# Side-chain changes in a minibinder against a Paenibacillus athensensis thioesterase

Target thioesterase sequence: MEEDREQARQAQLQQLVQAAKGTFWDYLGCELIRLEDRRVVVGLTAGRHHLNLIGLVNGGVLSSLLDNAMGIIVMLARPGEKVVTTNLNVQFVAPLYEGPLIVTAELLHQSRKMMTTLGRVTDGEGRLGTLGSGSFRVI

Starting minibinder sequence (63 residues): SLFELMQKYDLDNLSPKQLDKIDRLAIKFIVAQKKKGGKDYTEEDFEEELEEVVNDSDLADDQ

Backbone model:
Amino acid sequence: MEEDREQARQAQLQQLVQAAKGTFWDYLGCELIRLEDRRVVVGLTAGRHHLNLIGLVNGGVLSSLLDNAMGIIVMLARPGEKVVTTNLNVQFVAPLYEGPLIVTAELLHQSRKMMTTLGRVTDGEGRLGTLGSGSFRVI
Amino acid sequence: SLFELMQKYDLDNLSPKQLDKIDRLAIKFIVAQKKKGGKDYTEEDFEEELEEVVNDSDLADDQ
Repeated sequence: MEEDREQARQAQLQQLVQAAKGTFWDYLGCELIRLEDRRVVVGLTAGRHHLNLIGLVNGGVLSSLLDNAMGIIVMLARPGEKVVTTNLNVQFVAPLYEGPLIVTAELLHQSRKMMTTLGRVTDGEGRLGTLGSGSFRVI
Repeated sequence: SLFELMQKYDLDNLSPKQLDKIDRLAIKFIVAQKKKGGKDYTEEDFEEELEEVVNDSDLADDQ
């Protein structure tokens, strides 16, 4: 049944989030919100340490959010395998500010060793600020 | 955790509008937990609003 696979995936995800404690995921302040079959939703409350010198959310923070969220959905697609980012393309479409951020990452395609993702970061009102794509490889 | 709290609800059959609102409620809750330890928006408040979204027949029609 697909329900049994979904329950196992969600249990695996909880184990991954536990393993993320003390890592960059945790230091950055990421919090898991929701999981779908090929999509994950992650939250971040952007504080002062997340801002650049002109008061916008730092581009490196946004890139890191995308990479972390994409990494989760890719790892869940390849249980028992190690995967690494090989490319991350990020477009900063509109400014994002201190406060709520919602990160969505989706697995679009996978081959034997490569996975391709899309992701986006919005504010708490759903306004798009950042759009990205990622490529990941099994090692 | 928030993810574990949300697992109490059946999210699989929700419309895109319900899911969008749930995600925005979730980030509102996360923000509130970092402010004043959640005094302004408690876990009970969040669960009440979440249940309202899950059971909203107008949002379920995805209009």

The site centers on target strand residues E31 to L35, V41, T45 and P100 to I102, bordered by a helix carrying Q10 and L13 and a loop carrying G124 and E125. The binder's first helix places F3 and M6 against the target's L13 and L32 to L35 region. Its second helix lies across the strands, with salt bridges from binder D23 to target R34 and from binder K34 to target E31.

All structures and effects described here come from computer prediction, not from measurement. Each step is compared with the best design so far, and mutations always refer to the binder.

## Step 1. D23->N

With D23->N, the binder is much less likely to bind, by the model. D23, in the second helix, forms a salt bridge with target R34, and the variant has no reliably predicted pose. Asparagine is similar in size but neutral, which suggests that the charge matters. The mutation is dropped.

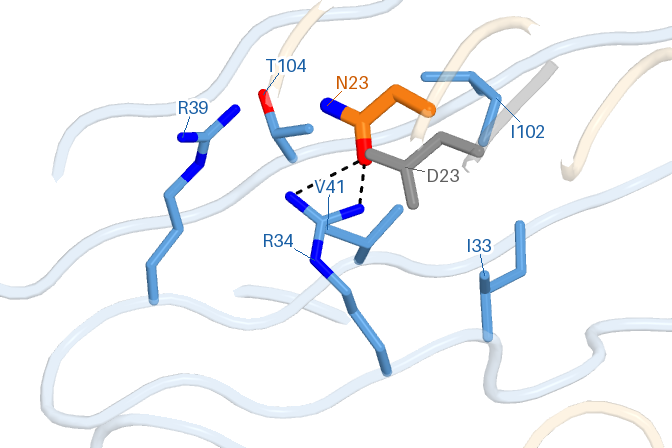
D23->N near target I33, R34 and V41, with the old side chain in gray, the new one in orange and target residues in blue. Only one of the repeated predictions is pictured each time, with dashes for its possible hydrogen bonds; a bond that most other predictions lack is treated as absent in the text.

## Step 2. D23->G

D23->G is computed to be unfavorable. Glycine leaves no side chain to pair with target R34 and tends to loosen helices, and again the binder cannot be placed with confidence. The contacts do not explain why the penalty is milder than for asparagine. D23 stays.

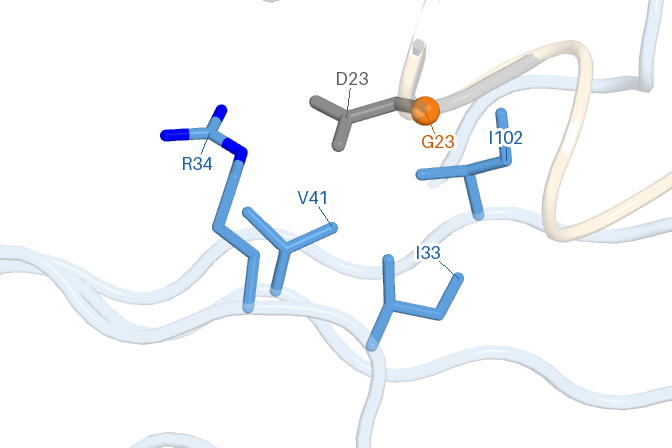
D23->G laid onto the earlier design's pose, near target I33, R34 and V41.

## Step 3. L2->Y + M6->F

The pair L2->Y + M6->F makes binding less likely, by the model, and is not kept. In the first helix, Y2 only grazes target I33, while F6 rests on target R34 instead of the I33 that methionine covered. Binder F3 loses target R34 and L35, binder A26 loses target I33, and binder D12 comes near the like-charged target E2. The added rings may disturb the packing, though neither can be blamed individually.

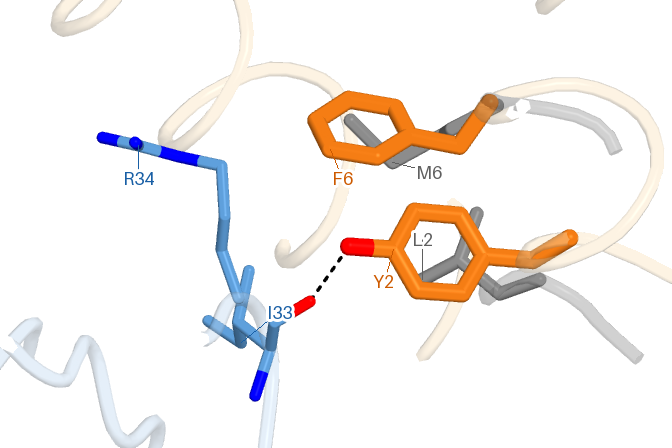
L2->Y + M6->F near target I33 and R34, with the old binder laid onto the new pose.

## Step 4. L19->A

L19->A leaves the computed likelihood of binding about the same. L19, in the second helix, lies against target R34, which alanine hardly reaches. Binder L14 now contacts that arginine and may compensate. The starting design remains the best design so far.

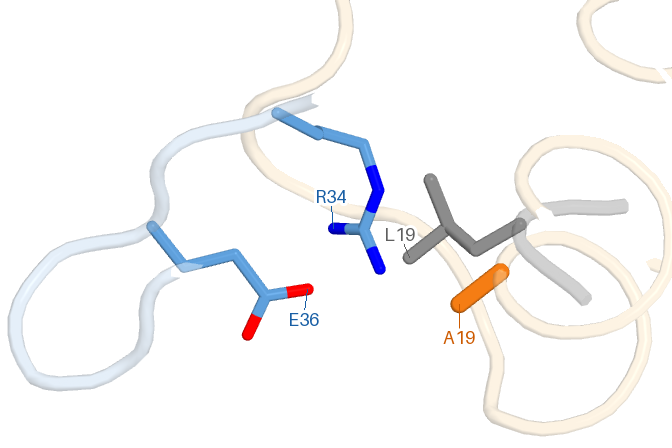
L19->A beside target R34 and E36.

## Step 5. E4->M + D23->S

Together, E4->M + D23->S are computed to be strongly unfavorable, and both are discarded. E4, in the first helix, has no consistent target contact, whereas serine at 23 removes the charge that pairs with target R34. No dependable pose emerges. Steps 1 and 2 make the lost salt bridge the likelier cause, although E4->M is not tested alone.

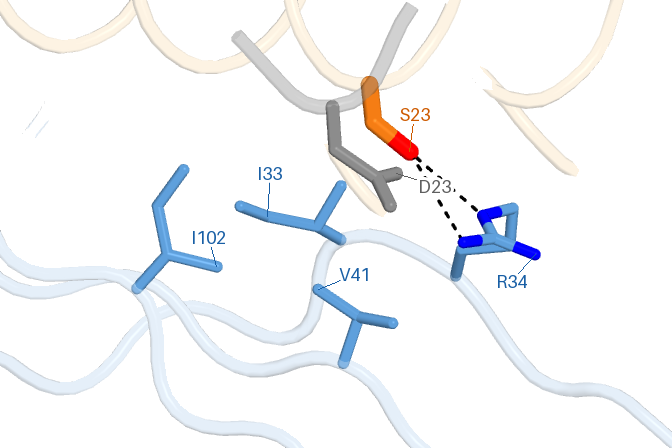
D23->S near target I33, R34 and V41.

## Step 6. Q7->M

Q7->M is computed to be roughly neutral. In the first helix, a hydrogen bond from Q7 to target Q10 gives way to methionine packing against the same residue. Either contact appears adequate, and Q7 is retained.

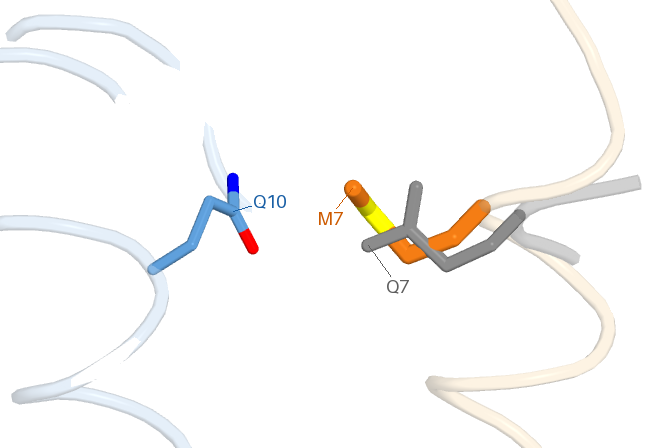
Q7->M next to target Q10.

## Step 7. Q7->E

After Q7->E, the binder is about as likely to bind as before, by the model. The hydrogen bond to target Q10 disappears, and the new carboxylate sits near the like-charged target E6. Tolerance of both changes suggests that position 7 contributes little. The mutation is not adopted.

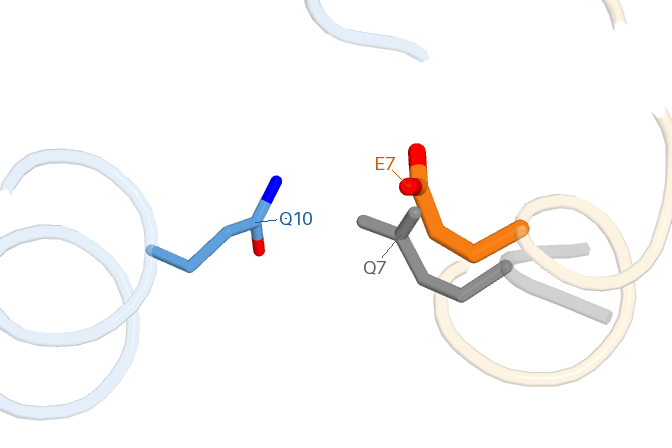
Q7->E next to target Q10.

## Step 8. F3->M

F3->M has little computed effect. The phenylalanine covers target L13, L32, R34 and L35, whereas methionine only brushes target L13, I33 and R34. Binder R24 meanwhile gains contact with target I102. The aromatic ring seems dispensable, but with no advantage to the change, F3 stays.

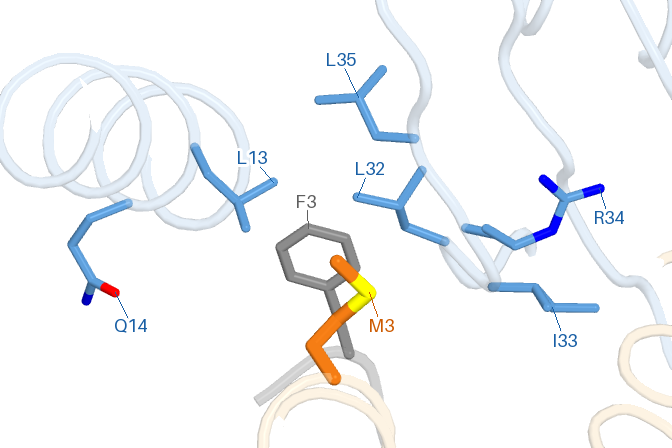
F3->M among target L13, L32, I33, R34 and L35.

## Step 9. I27->A

I27->A is computed to be favorable. I27, in the second helix, contacts target G43, P100 and I102, and alanine keeps only I102. However, binder R24 gains target I102 and binder I30 gains target G43. A smaller side chain may let the helix settle more comfortably against the strands. This variant becomes the best design so far.

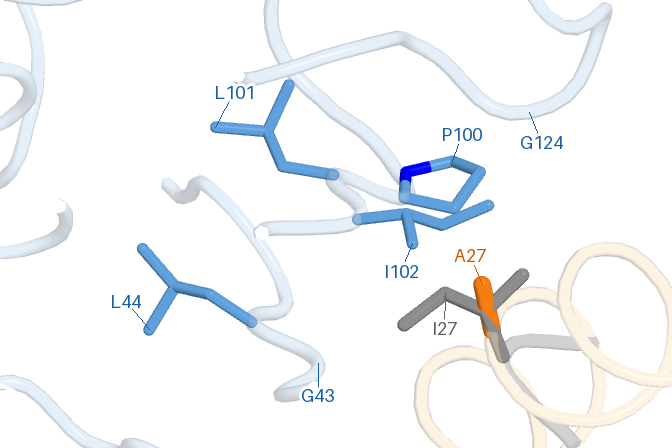
I27->A facing target G43, P100 and I102.

## Step 10. F3->W + I30->V

With F3->W + I30->V, the design is less likely to bind, by the model. Tryptophan keeps the contacts of F3 and adds target I33. In the second helix, the shorter V30 retains target E31 but loses I33 and G43. That lost packing is a plausible cause, but the two effects cannot be separated. Neither mutation is kept.

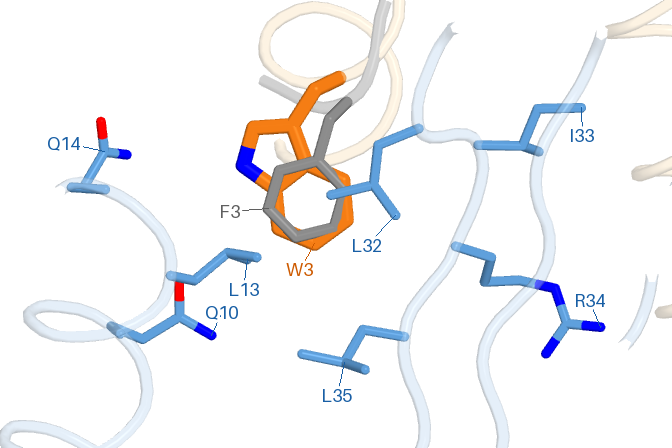
F3->W among target L13, L32, I33, R34 and L35.

## Step 11. A26->L

A26->L is computed to be highly unfavorable. The methyl group of A26, in the second helix, sits against target I33, and with leucine the predicted pose becomes unreliable. There is probably too little room between helix and strand for a larger side chain. Alanine is retained.

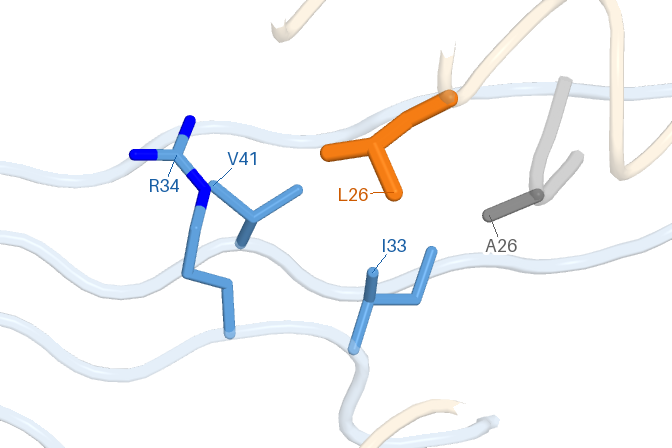
A26->L facing target I33, R34 and V41.

## Step 12. F3->L

The model finds F3->L about as likely to bind as the best design so far. Leucine holds target L13, L32 and R34 but not L35. Binder L2 gains target I33, and binder I30 loses target G43. As with methionine, a nonaromatic hydrophobic residue appears sufficient here, though F3 is kept.

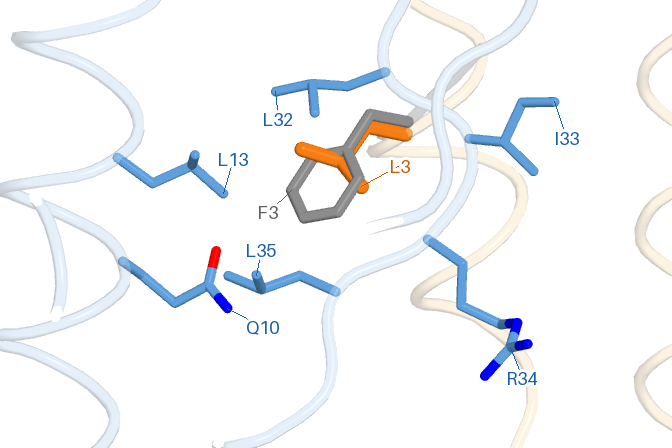
F3->L among target L13, L32, R34 and L35.

## Step 13. F3->W + A27->E

Combining F3->W + A27->E makes binding far less likely, by the model. The prediction no longer settles on a pose, so the contacts of either new residue are uncertain. Glutamate would put a charge where A27 meets the hydrophobic target I102. Since W3 is compatible with a pose in step 10, E27 is the stronger suspect, although it is not isolated. Both are dropped.

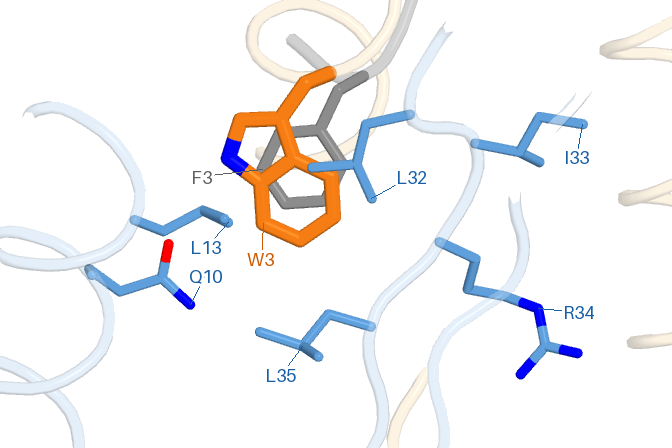
F3->W near target L13, L32, R34 and L35.

## Step 14. R24->W

R24->W is computed to be very unfavorable and is set aside. R24 reaches from the second helix to target I102, G124 and E125, while the tryptophan variant has no trustworthy pose. A flexible, positive side chain plausibly suits this acidic loop better than a rigid ring, although the modelled arginine contacts are packing rather than a salt bridge.

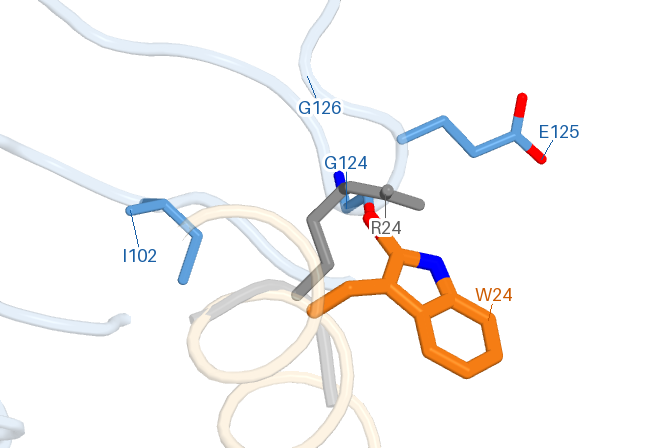
R24->W beside target I102, G124 and E125.

## Step 15. I30->Y

By the model, I30->Y lowers the likelihood of binding. Tyrosine keeps target E31, I33 and G43, adds L44 and I102, and hydrogen bonds to the target's L44 and T45 backbone and T45 side chain. But the pose shifts: binder L11 and L19 leave target R34, binder R24 leaves target I102, and binder D23 nears the like-charged target E36. New contacts from binder L2 and I22 apparently do not make up for this displacement. I30 stays.

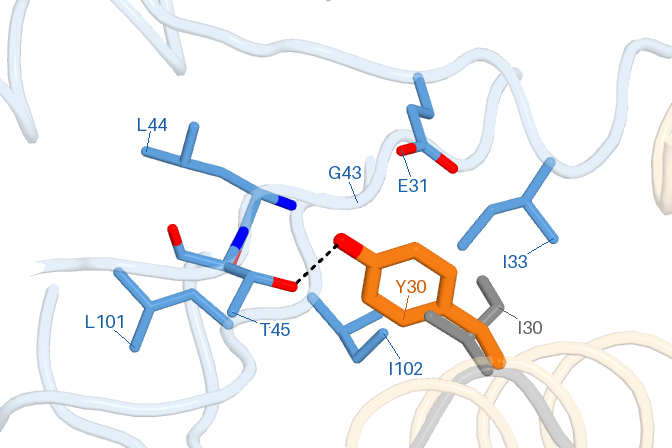
I30->Y near target E31, I33, L44 and T45, with the old binder laid onto the new pose.

## Step 16. L2->V

The L2->V variant is more likely to bind, by the model, and becomes the best design so far. L2 only skims target E31, L32 and I33, and valine makes no persistent target contact. Binder I30 also loses target G43. These contacts do not explain the gain.

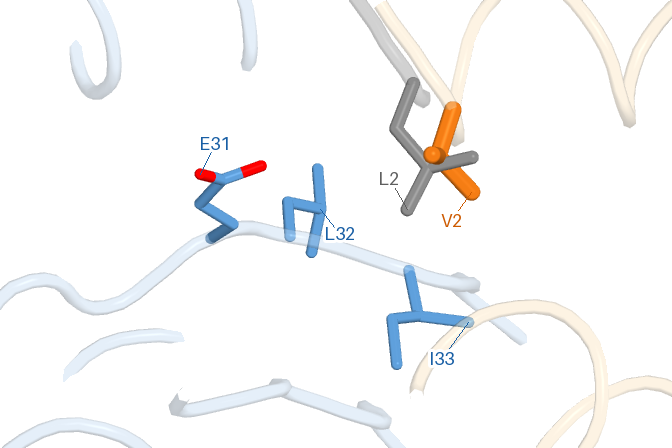
L2->V near target E31, L32 and I33.

## Step 17. I30->M + S57->P

I30->M + S57->P is computed to make little difference. Methionine keeps target E31 and I33 and reaches G43, while position 57, in the fourth helix, makes no stable target contact as either residue. A flexible hydrophobic side chain seems acceptable at 30, at least in this pairing. Neither mutation is carried forward.

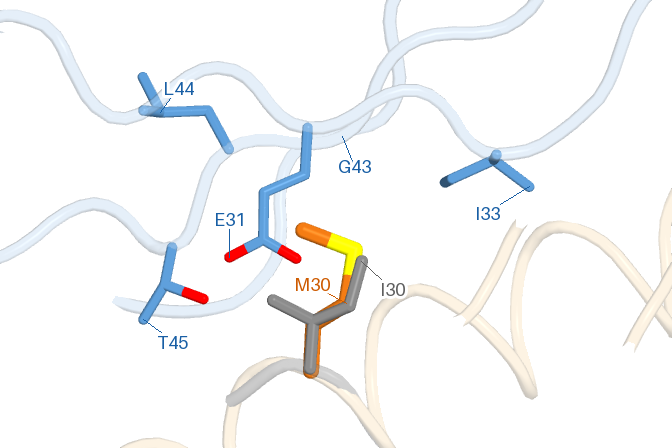
I30->M facing target E31, I33 and G43.

## Step 18. L19->K + V31->A

The combination L19->K + V31->A is computed to be favorable. Lysine still lies against target R34, despite their like charges, and adds a salt bridge to target E36. Further along the second helix, alanine preserves the contacts of V31 with target T45 and P100 using less bulk. Either change could account for the gain, and both enter the best design so far.

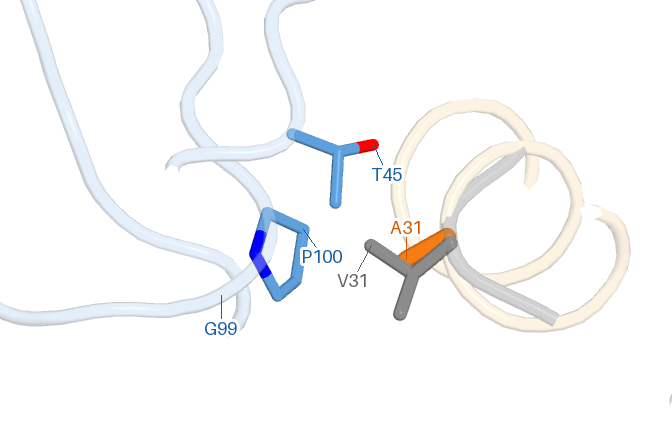
V31->A facing target T45, G99 and P100.

## Step 19. D61->T

With D61->T, the computed likelihood of binding is essentially unchanged. Neither residue at this position in the fourth helix makes lasting contact with the target, which fits the lack of effect. D61 is retained.

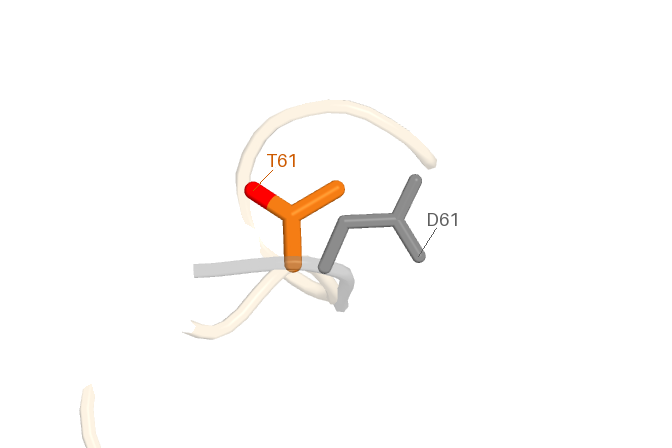
D61->T, with no target residue close enough to be drawn.

## The resulting design and what the target favors

The best design overall comes from step 18 and carries L2->V + L19->K + I27->A + V31->A. By the model, it is much more likely to bind than the starting design, and its interface is predicted with confidence.

Final minibinder sequence: SVFELMQKYDLDNLSPKQKDKIDRLAAKFIAAQKKKGGKDYTEEDFEEELEEVVNDSDLADDQ

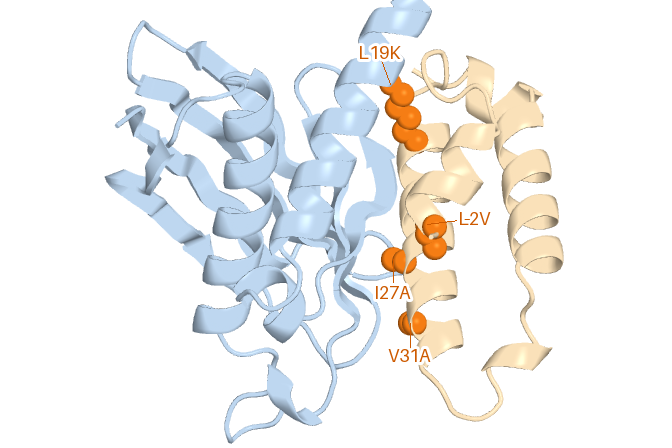
The whole final complex, with the target in pale blue, the binder in pale orange and the side chains that differ from the start as orange spheres.

The predictions favor an interface carried mainly by the binder's second helix, with small residues facing the target strands. These are A26 against target I33, A27 against target I102 and, on less direct evidence, A31 against target T45 and P100. Binder position 30 suits a medium-sized hydrophobic residue that covers target E31 and I33. In the first helix, position 3 accepts phenylalanine, leucine or methionine near target L13 and R34, and valine is preferred to leucine at position 2.

Around this packing, the predictions favor complementary charges. Binder D23, paired with target R34, has the clearest support, since every variant that replaces it loses a reliable pose. Binder R24 is worth keeping beside target G124 and E125. The final model also pairs binder K19 with target E36, binder K28 with target E125 and binder K34 with target E31, although none of these bridges is tested alone.

The changes to avoid, by the model, are loss of the acid at binder position 23, tryptophan at 24, added bulk at 26, tyrosine at 30 and probably glutamate at 27. On this surface, extra contacts appear to be worth less than letting the helix sit undisturbed against the strands.